# Minibinder variants against a Nitrosotenuis protein

The target is a pyridoxamine 5'-phosphate oxidase N-terminal domain-containing protein from Nitrosotenuis, or possibly one domain of it.

Target sequence: MVLIPEKIKQLIRKEKAFVVGTADKMGMPNVSPRTTFFLAPDGTIYWLELFKHKTYRNFQTNPWCSITVFDKKRLGGYQIKGKVQVVIDKKTRADITARIIDRLTREHRQRILKENKNPHLVKFVPKIFYSLNPNELSDSPLGLEATEESLNAANMQW

Starting binder, 66 residues: MEKLKLSKEGIADLQISLQSSSGKEIDFKDLAAFAEEYEFSTDELSGSDEAYQKILEKFYDFLAKQ

This is the structural model for those sequences.
Amino acid sequence: MVLIPEKIKQLIRKEKAFVVGTADKMGMPNVSPRTTFFLAPDGTIYWLELFKHKTYRNFQTNPWCSITVFDKKRLGGYQIKGKVQVVIDKKTRADITARIIDRLTREHRQRILKENKNPHLVKFVPKIFYSLNPNELSDSPLGLEATEESLNAANMQW
Amino acid sequence: MEKLKLSKEGIADLQISLQSSSGKEIDFKDLAAFAEEYEFSTDELSGSDEAYQKILEKFYDFLAKQ
């Protein structure tokens, strides 16, 4: 199991937002910000999607996505490439969705519940980490042990 | 152990997760046909790699019998 480095987790906690990049089967990209997420104690990242979201539809044909967390004061940050799963276990889905919703303001929570009756809980499985900091090699993965899947993911970048 | 039937949305969620875990394309109609005849246990839907591997093995056995 690949674990998200602590410095990346710390930036996610500080910024309280990240950007999710996906692509359809033909490679057309989609980029959407997410502020409604849960970073679990074990480092797993979860967020909510709807059937109507382009991000969810892309997962139906392409399980790869990227997460970018950016520190706009330093103009740097990190990119995480990985695969997604959708949580099906009713207890886990209910528990984690509640944690995400409980952290929202009352107004934001009411808006989400009014607009999003059946959110899907996405689980992010990290594979490869990149630094986006100007003083680091941006095209080489951070300290990741080479595995068949991580090497395949690097090759699939184009 | 409780047995579960998945809704169409649940089958779509399972499709995403099985494709993610296996790296293979899984036809939705095939998975839906399997899910119509197969009852999932709560352990199988836990989300572990082992659980998904078990589902995949039974799904491929189902396809081989079609």

The site combines a target strand running through Lys83 to Val86, the following loop with Ile88 and Asp89, and a helix carrying Tyr56, Phe59 and Gln60. The target's Arg93 and His120 lie nearby.

All structures and outcomes here are model predictions, not experimental results. Each candidate makes two mutations in the current lead, the best binder so far, and they carry forward only if the candidate replaces it.

## The first helix and its flanking loops

Candidate 1 changes Ser20 to Ile and Leu45 to Arg. Ser20, in helix 1, hydrogen-bonds to target Lys83 and Val84, while the loop residue Leu45 rests against target Ile88 and pairs backbones with Asp89. Versus the starting design, this variant is probably a far weaker binder. It has no reliable pose, so lost hydrogen bonds and packing are only possible causes.

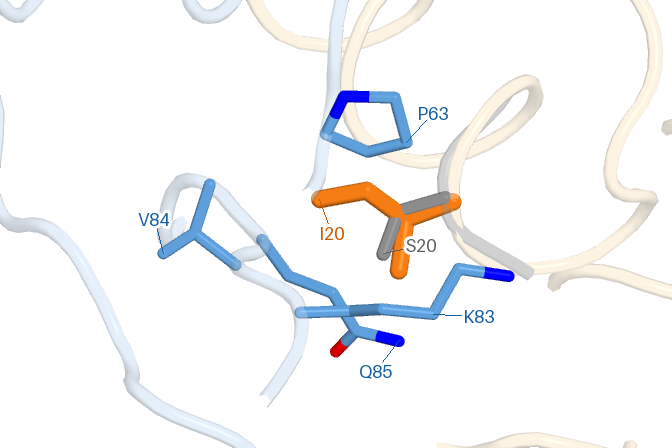
Ser20 to Ile, overlaid on the earlier pose, with the old side chain gray, the new one orange, and target Pro63, Lys83, Val84 and Gln85 blue. The close-ups each come from a single predicted structure, whose polar contacts are dashed; the text follows the consensus of the predictions, so the two can differ.

Candidate 2 changes Glu9 to Gln and Asp13 to Met in helix 1. Glu9 only grazes the target, whereas Asp13 hydrogen-bonds to target Tyr56 and His120 and forms a salt bridge with Arg93. After these mutations, the binder is predicted to hold on far more loosely than the current lead. Its placement is uncertain, but methionine cannot supply a carboxylate's polar bonds.

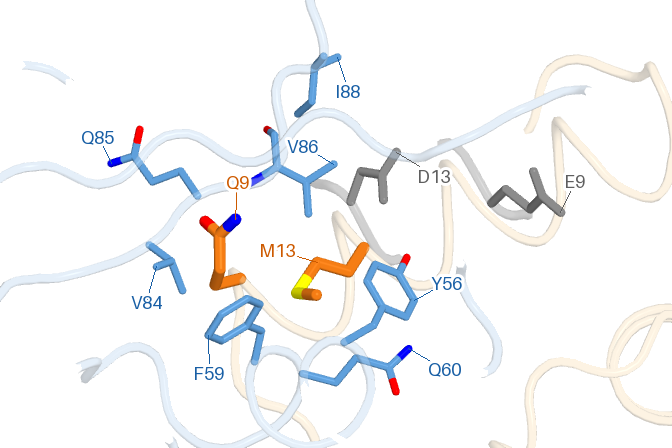
Asp13 to Met and Glu9 to Gln, with target Tyr56, Val86 and Ile88.

Candidate 3 alters the same peripheral and salt-bridged residues, changing Glu9 to Asp and Asp13 to Asn. Once these are introduced, the modelled binder becomes weaker. No dependable pose emerges. Asparagine has aspartate's size without its charge, which hints that pairing with target Arg93 matters.

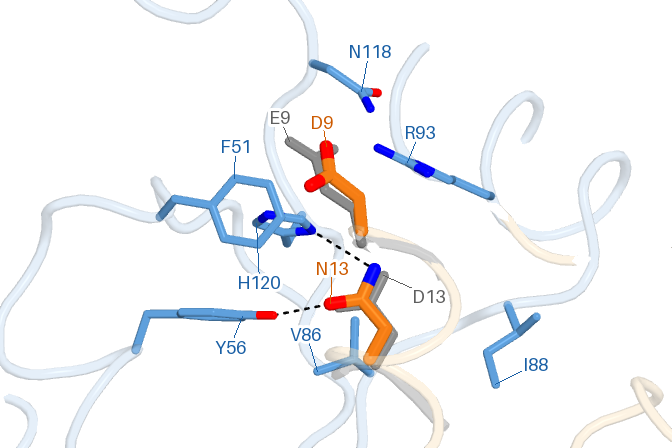
Asp13 to Asn and Glu9 to Asp, with target Tyr56, Arg93 and His120.

Candidate 4 changes Leu4 to Arg and Leu6 to Phe in the opening loop. Leu4 has no lasting contact, and Leu6 brushes target Ile88. The bottom line is improved predicted binding, making this the current lead. Arg4 hydrogen-bonds to the target's Ile88 backbone and lies against Lys90 despite their like charges, while Phe6 makes no steady contact. The arginine's bond may help, though helix 1 also gains contacts with target Tyr56 and His120.

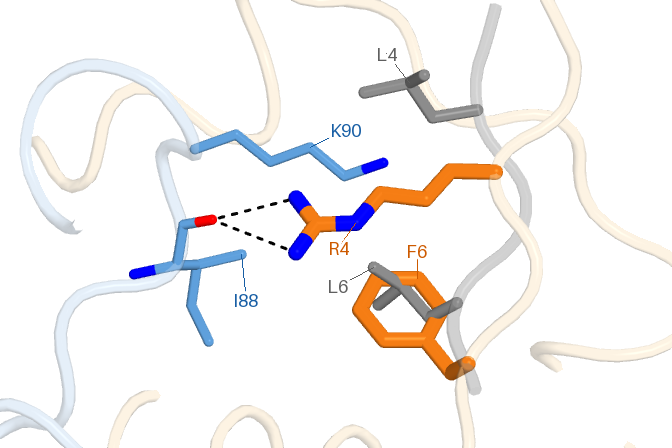
Leu4 to Arg and Leu6 to Phe, with target Ile88 and Lys90.

Candidate 5 changes Asp13 to Ile and Asp49 to Pro. Asp13 bonds to target Tyr56, Arg93 and His120, and Asp49, in helix 3, skims target Gln85. This variant is expected to bind much less tightly than the current lead. It cannot be placed reliably. Isoleucine presumably forfeits the polar network, and proline may distort helix 3.

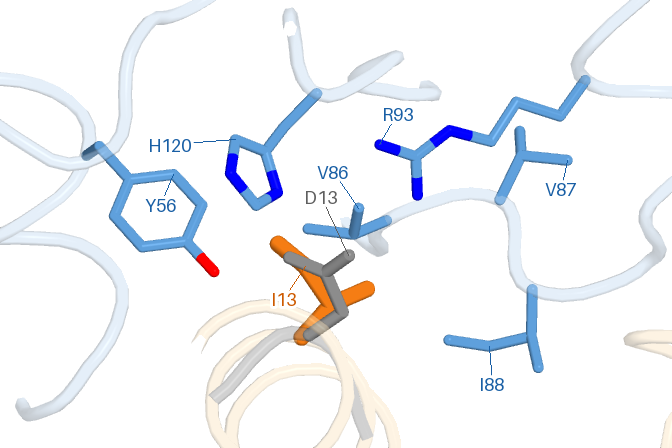
Asp13 to Ile, overlaid on the earlier pose, with target Tyr56, Arg93 and His120.

## Around the target's Tyr56 and Gln60 helix

Candidate 6 changes Arg4 to Asp and Ala12 to Asp. Arg4 bonds to the target's Ile88 backbone, and Ala12, in helix 1, sits against target Phe51 and Tyr56. Versus the current lead, this is probably the weaker binder. The aspartates form salt bridges with target Lys90 and Lys52, respectively, which apparently fail to repay the lost backbone bond and aromatic contacts.

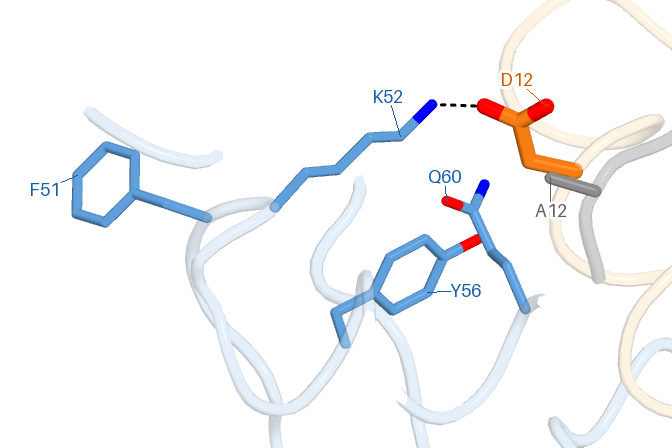
Ala12 to Asp, with target Phe51, Lys52, Tyr56 and Gln60.

Candidate 7 returns Phe6 to Leu and changes Gln19 to Ala. Phe6 has no regular partner, while Gln19, in helix 1, hydrogen-bonds to the target's Gln60 backbone. After both mutations, the binder is predicted to hold on more tightly, and it becomes the current lead. Neither new residue makes much contact, but binder Gln15 takes over the backbone bond, and binder Asp13 and Leu14 settle against target Ile88. The benefit may come from a better-seated helix.

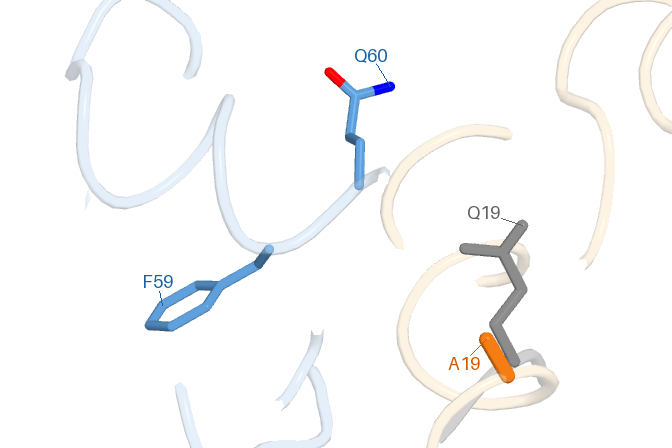
Gln19 to Ala, with target Phe59 and Gln60.

Candidate 8 changes Gln15 to Ala and Asp49 to His. Gln15, in helix 1, bonds to both the backbone and side chain of target Gln60, while Asp49 hardly reaches target Gln85. With these introduced, computed binding becomes much weaker. Neither replacement keeps a steady contact, so losing the glutamine's bonds is a plausible cause.

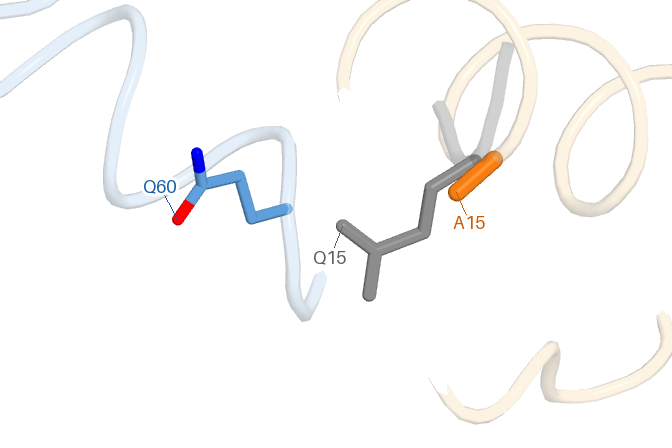
Gln15 to Ala, with target Gln60.

Candidate 9 changes Glu9 to Tyr and Glu25 to Gln. Glu9 now touches target Phe51 and hydrogen-bonds to His120, while the binder's loop residue Glu25 pairs with target Lys25. The net result is poorer predicted binding. Tyr9 keeps the packing without the bond, and Gln25 trades the salt bridge for a bond to the target's Thr61 backbone. Either loss could be responsible.

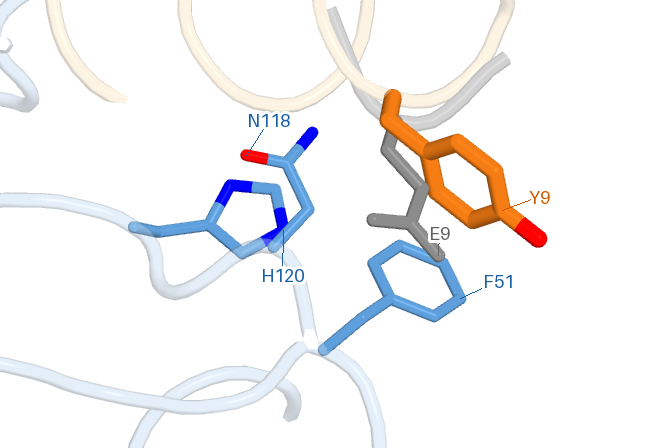
Glu9 to Tyr, with target Phe51, Asn118 and His120.

Candidate 10 changes Ile16 to Phe and Asp49 to His. Ile16, in helix 1, nestles among target Tyr56, Phe59, Gln60 and Val86, while Asp49 is marginal to the site. This variant is expected to bind far less tightly than the current lead. Its pose is unresolved, but the ring may be too bulky for that pocket.

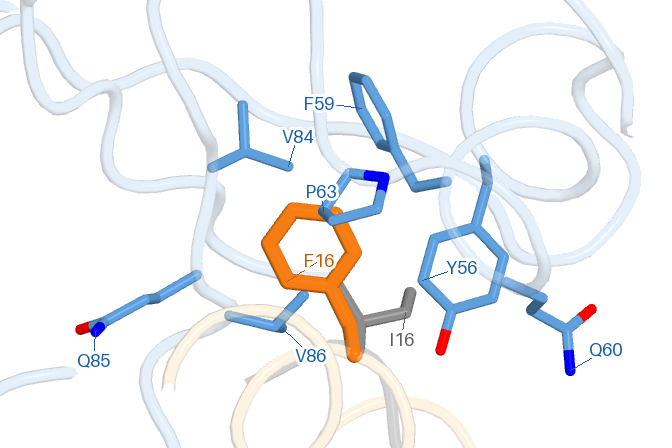
Ile16 to Phe, overlaid on the earlier pose, with target Tyr56, Phe59, Gln60 and Val86.

## The rim of the site

Candidate 11 changes Arg4 to Lys and Asp49 to Val. Arg4 contacts target Ile88 and Lys90, and Asp49 grazes target Gln85. Versus the current lead, the variant is predicted to be weaker. Neither new residue engages the target steadily, suggesting that positive charge alone does not replace arginine's reach and hydrogen bonding.

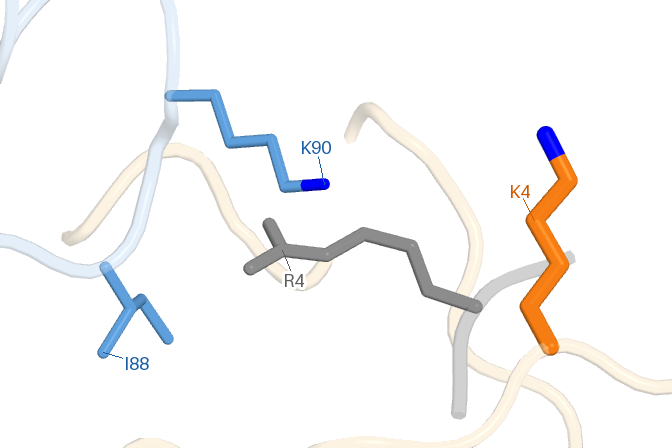
Arg4 to Lys, with target Ile88 and Lys90.

Candidate 12 changes Arg4 to Glu and Ala12 to Phe. Arg4 bonds to the target's Ile88 backbone, and Ala12 rests on target Tyr56. After these mutations, the modelled binder holds on more loosely than the current lead. Glu4 forms a salt bridge with target Lys90, and Phe12 meets target Phe51 and Gln60. Binder Glu9 and Asp13 each lose a hydrogen bond, perhaps because the ring displaces helix 1.

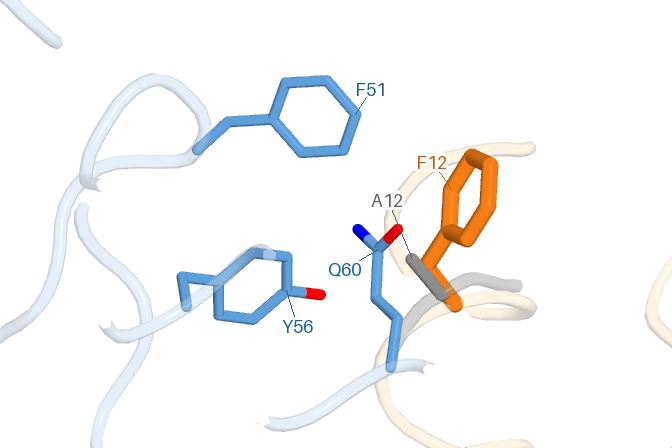
Ala12 to Phe, with target Phe51, Tyr56 and Gln60.

Candidate 13 changes Ser20 to Ala and Glu25 to Asp. Ser20 bonds to target Lys83 and the Val84 backbone, and Glu25 pairs with target Lys25. Once both are introduced, predicted binding becomes far weaker. Ala20 still touches target Pro63 and Lys83 but makes neither bond, and Asp25 scarcely reaches its lysine. The serine's hydroxyl, the glutamate's length, or both seem to matter.

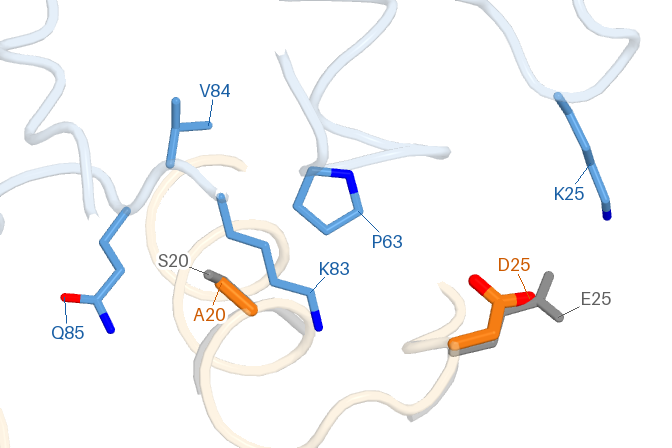
Ser20 to Ala and Glu25 to Asp, with target Lys25, Pro63, Lys83 and Val84.

Candidate 14 changes Glu9 to Lys and Leu45 to Phe. Glu9 bonds to target His120, while Leu45 lies on target Ile88 and pairs backbones with Asp89. The bottom line is much poorer computed binding. Both replacements keep their packing but lose their hydrogen bonds, which may explain the drop.

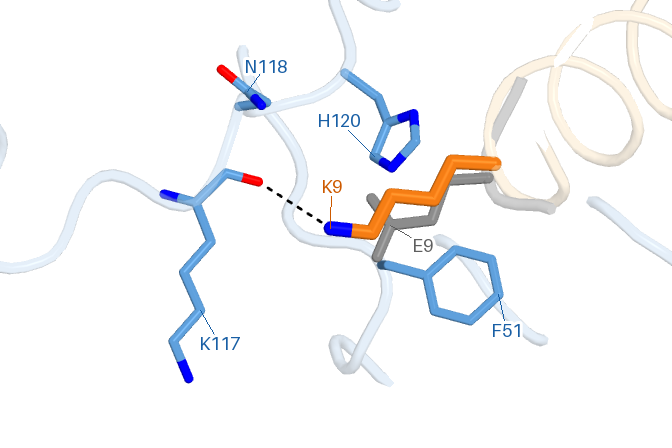
Glu9 to Lys, with target Phe51, Lys117, Asn118 and His120.

Candidate 15 changes Arg4 to Leu and Gln15 to Met, replacing residues that hydrogen-bond to target Ile88 and Gln60, respectively. This variant is expected to bind much less tightly than the current lead. Leu4 has no lasting contact, and Met15 merely leans on target Gln60. Nonpolar bulk appears to be a poor substitute for these bonds.

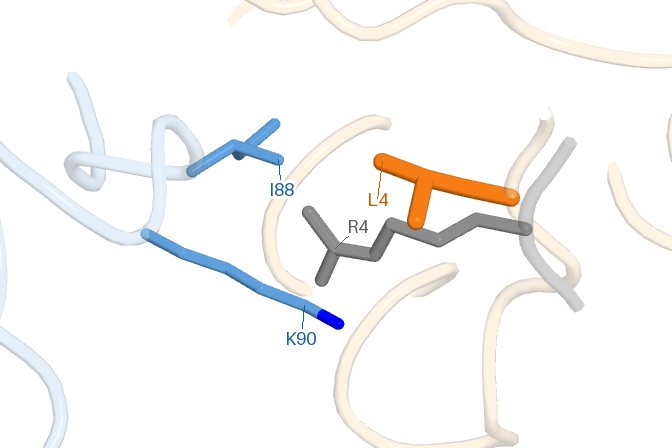
Arg4 to Leu, with target Ile88 and Lys90.

## Around the target's Gln85 and Ile88

Candidate 16 changes Glu9 to Leu and Asp49 to Glu. Glu9 contacts target Phe51 and His120, and Asp49 brushes target Gln85. Versus the current lead, this is probably a far weaker binder. Leu9 retains only packing against target His120, and a new hydrogen bond from Glu49 to target Gln85 apparently does not compensate.

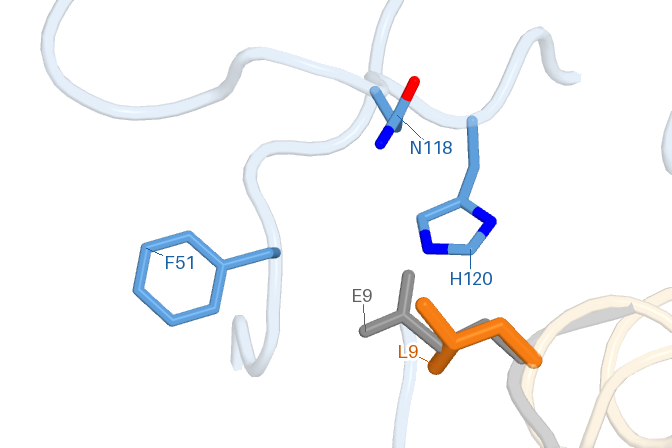
Glu9 to Leu, with target Phe51, Asn118 and His120.

Candidate 17 changes Gly10 to Glu and Ser21 to Phe in helix 1. Gly10 has no steady partner, and Ser21 skims target Gln85. After these mutations, the binder is predicted to hold on more tightly, and it becomes the current lead. Glu10 packs against target Ile88, Phe21 remains marginal, and binder Tyr52 gains packing against target Gln85. The added packing, or a helix steadied by replacing glycine, may outweigh binder Glu9 losing its contacts with target Phe51 and His120.

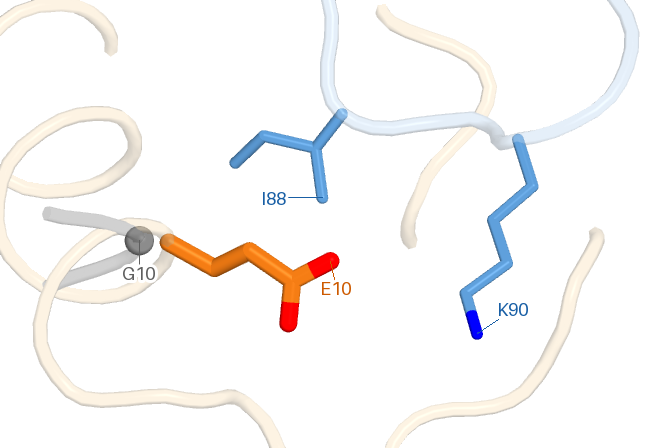
Gly10 to Glu, with target Ile88 and Lys90.

Candidate 18 changes Thr42 to Glu and Tyr52 to Phe. Thr42, in a loop, grazes target Asp89, while Tyr52, in helix 3, rests on and hydrogen-bonds to target Gln85. With these introduced, the modelled binder is neither clearly tighter nor weaker, so the current lead stays. Glu42 has no stable contact and Phe52 keeps the packing, suggesting that the tyrosine's hydroxyl adds little.

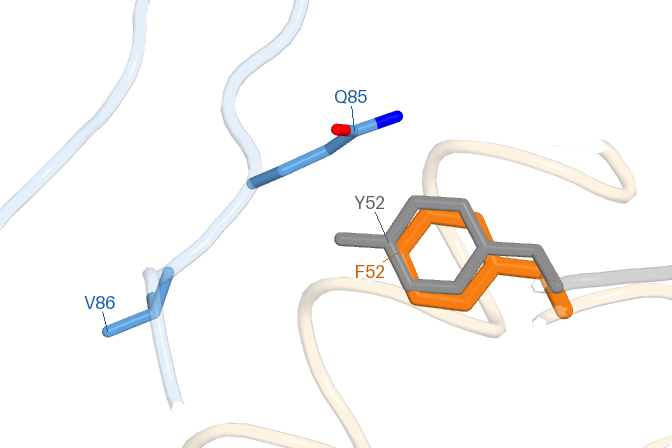
Tyr52 to Phe, with target Gln85 and Val86.

## The whole interface

Candidate 17 is the best design overall, with far better predicted binding than the start. It carries Leu4 to Arg, Gly10 to Glu, Gln19 to Ala and Ser21 to Phe.

Final sequence: MEKRKLSKEEIADLQISLASFSGKEIDFKDLAAFAEEYEFSTDELSGSDEAYQKILEKFYDFLAKQ

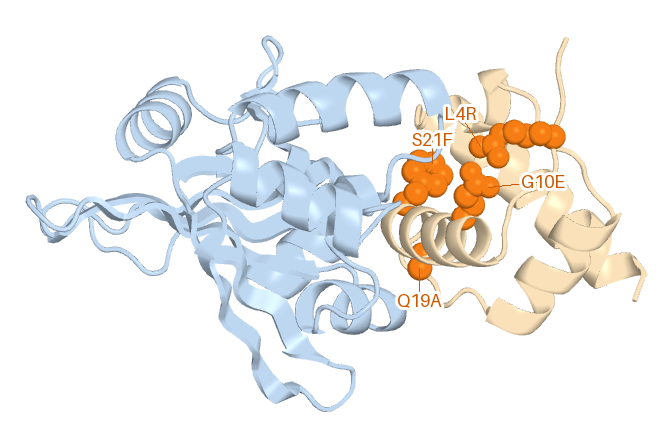
The final complex, with the target pale blue, the binder pale orange, and side chains that differ from the start as orange spheres.

Because the mutations come in pairs, preferences at single positions remain inferences. The predictions favor an interface carried by binder helix 1. It needs a carboxylate at 13 for target Tyr56, Arg93 and His120, a medium-sized aliphatic residue at 16 for the pocket by target Phe59 and Val86, and a small hydroxyl-bearing residue at 20 for the target's Val84 backbone. Binder Glu10, Leu14 and Leu45 cover target Ile88, while binder Ser17 and an aromatic ring at 52 meet target Gln85.

Around that core, the favored binder has arginine at 4, glutamate at 9 and 25, alanine at 12 and 19, and glutamine at 15. The predictions argue against removing the charge at 13, enlarging 12 or 16, and giving up hydrogen bonds to the target's backbone for nonpolar bulk or peripheral salt bridges. Every candidate that replaces binder Asp49 also fares worse, so it is prudent to keep it despite its slight contact.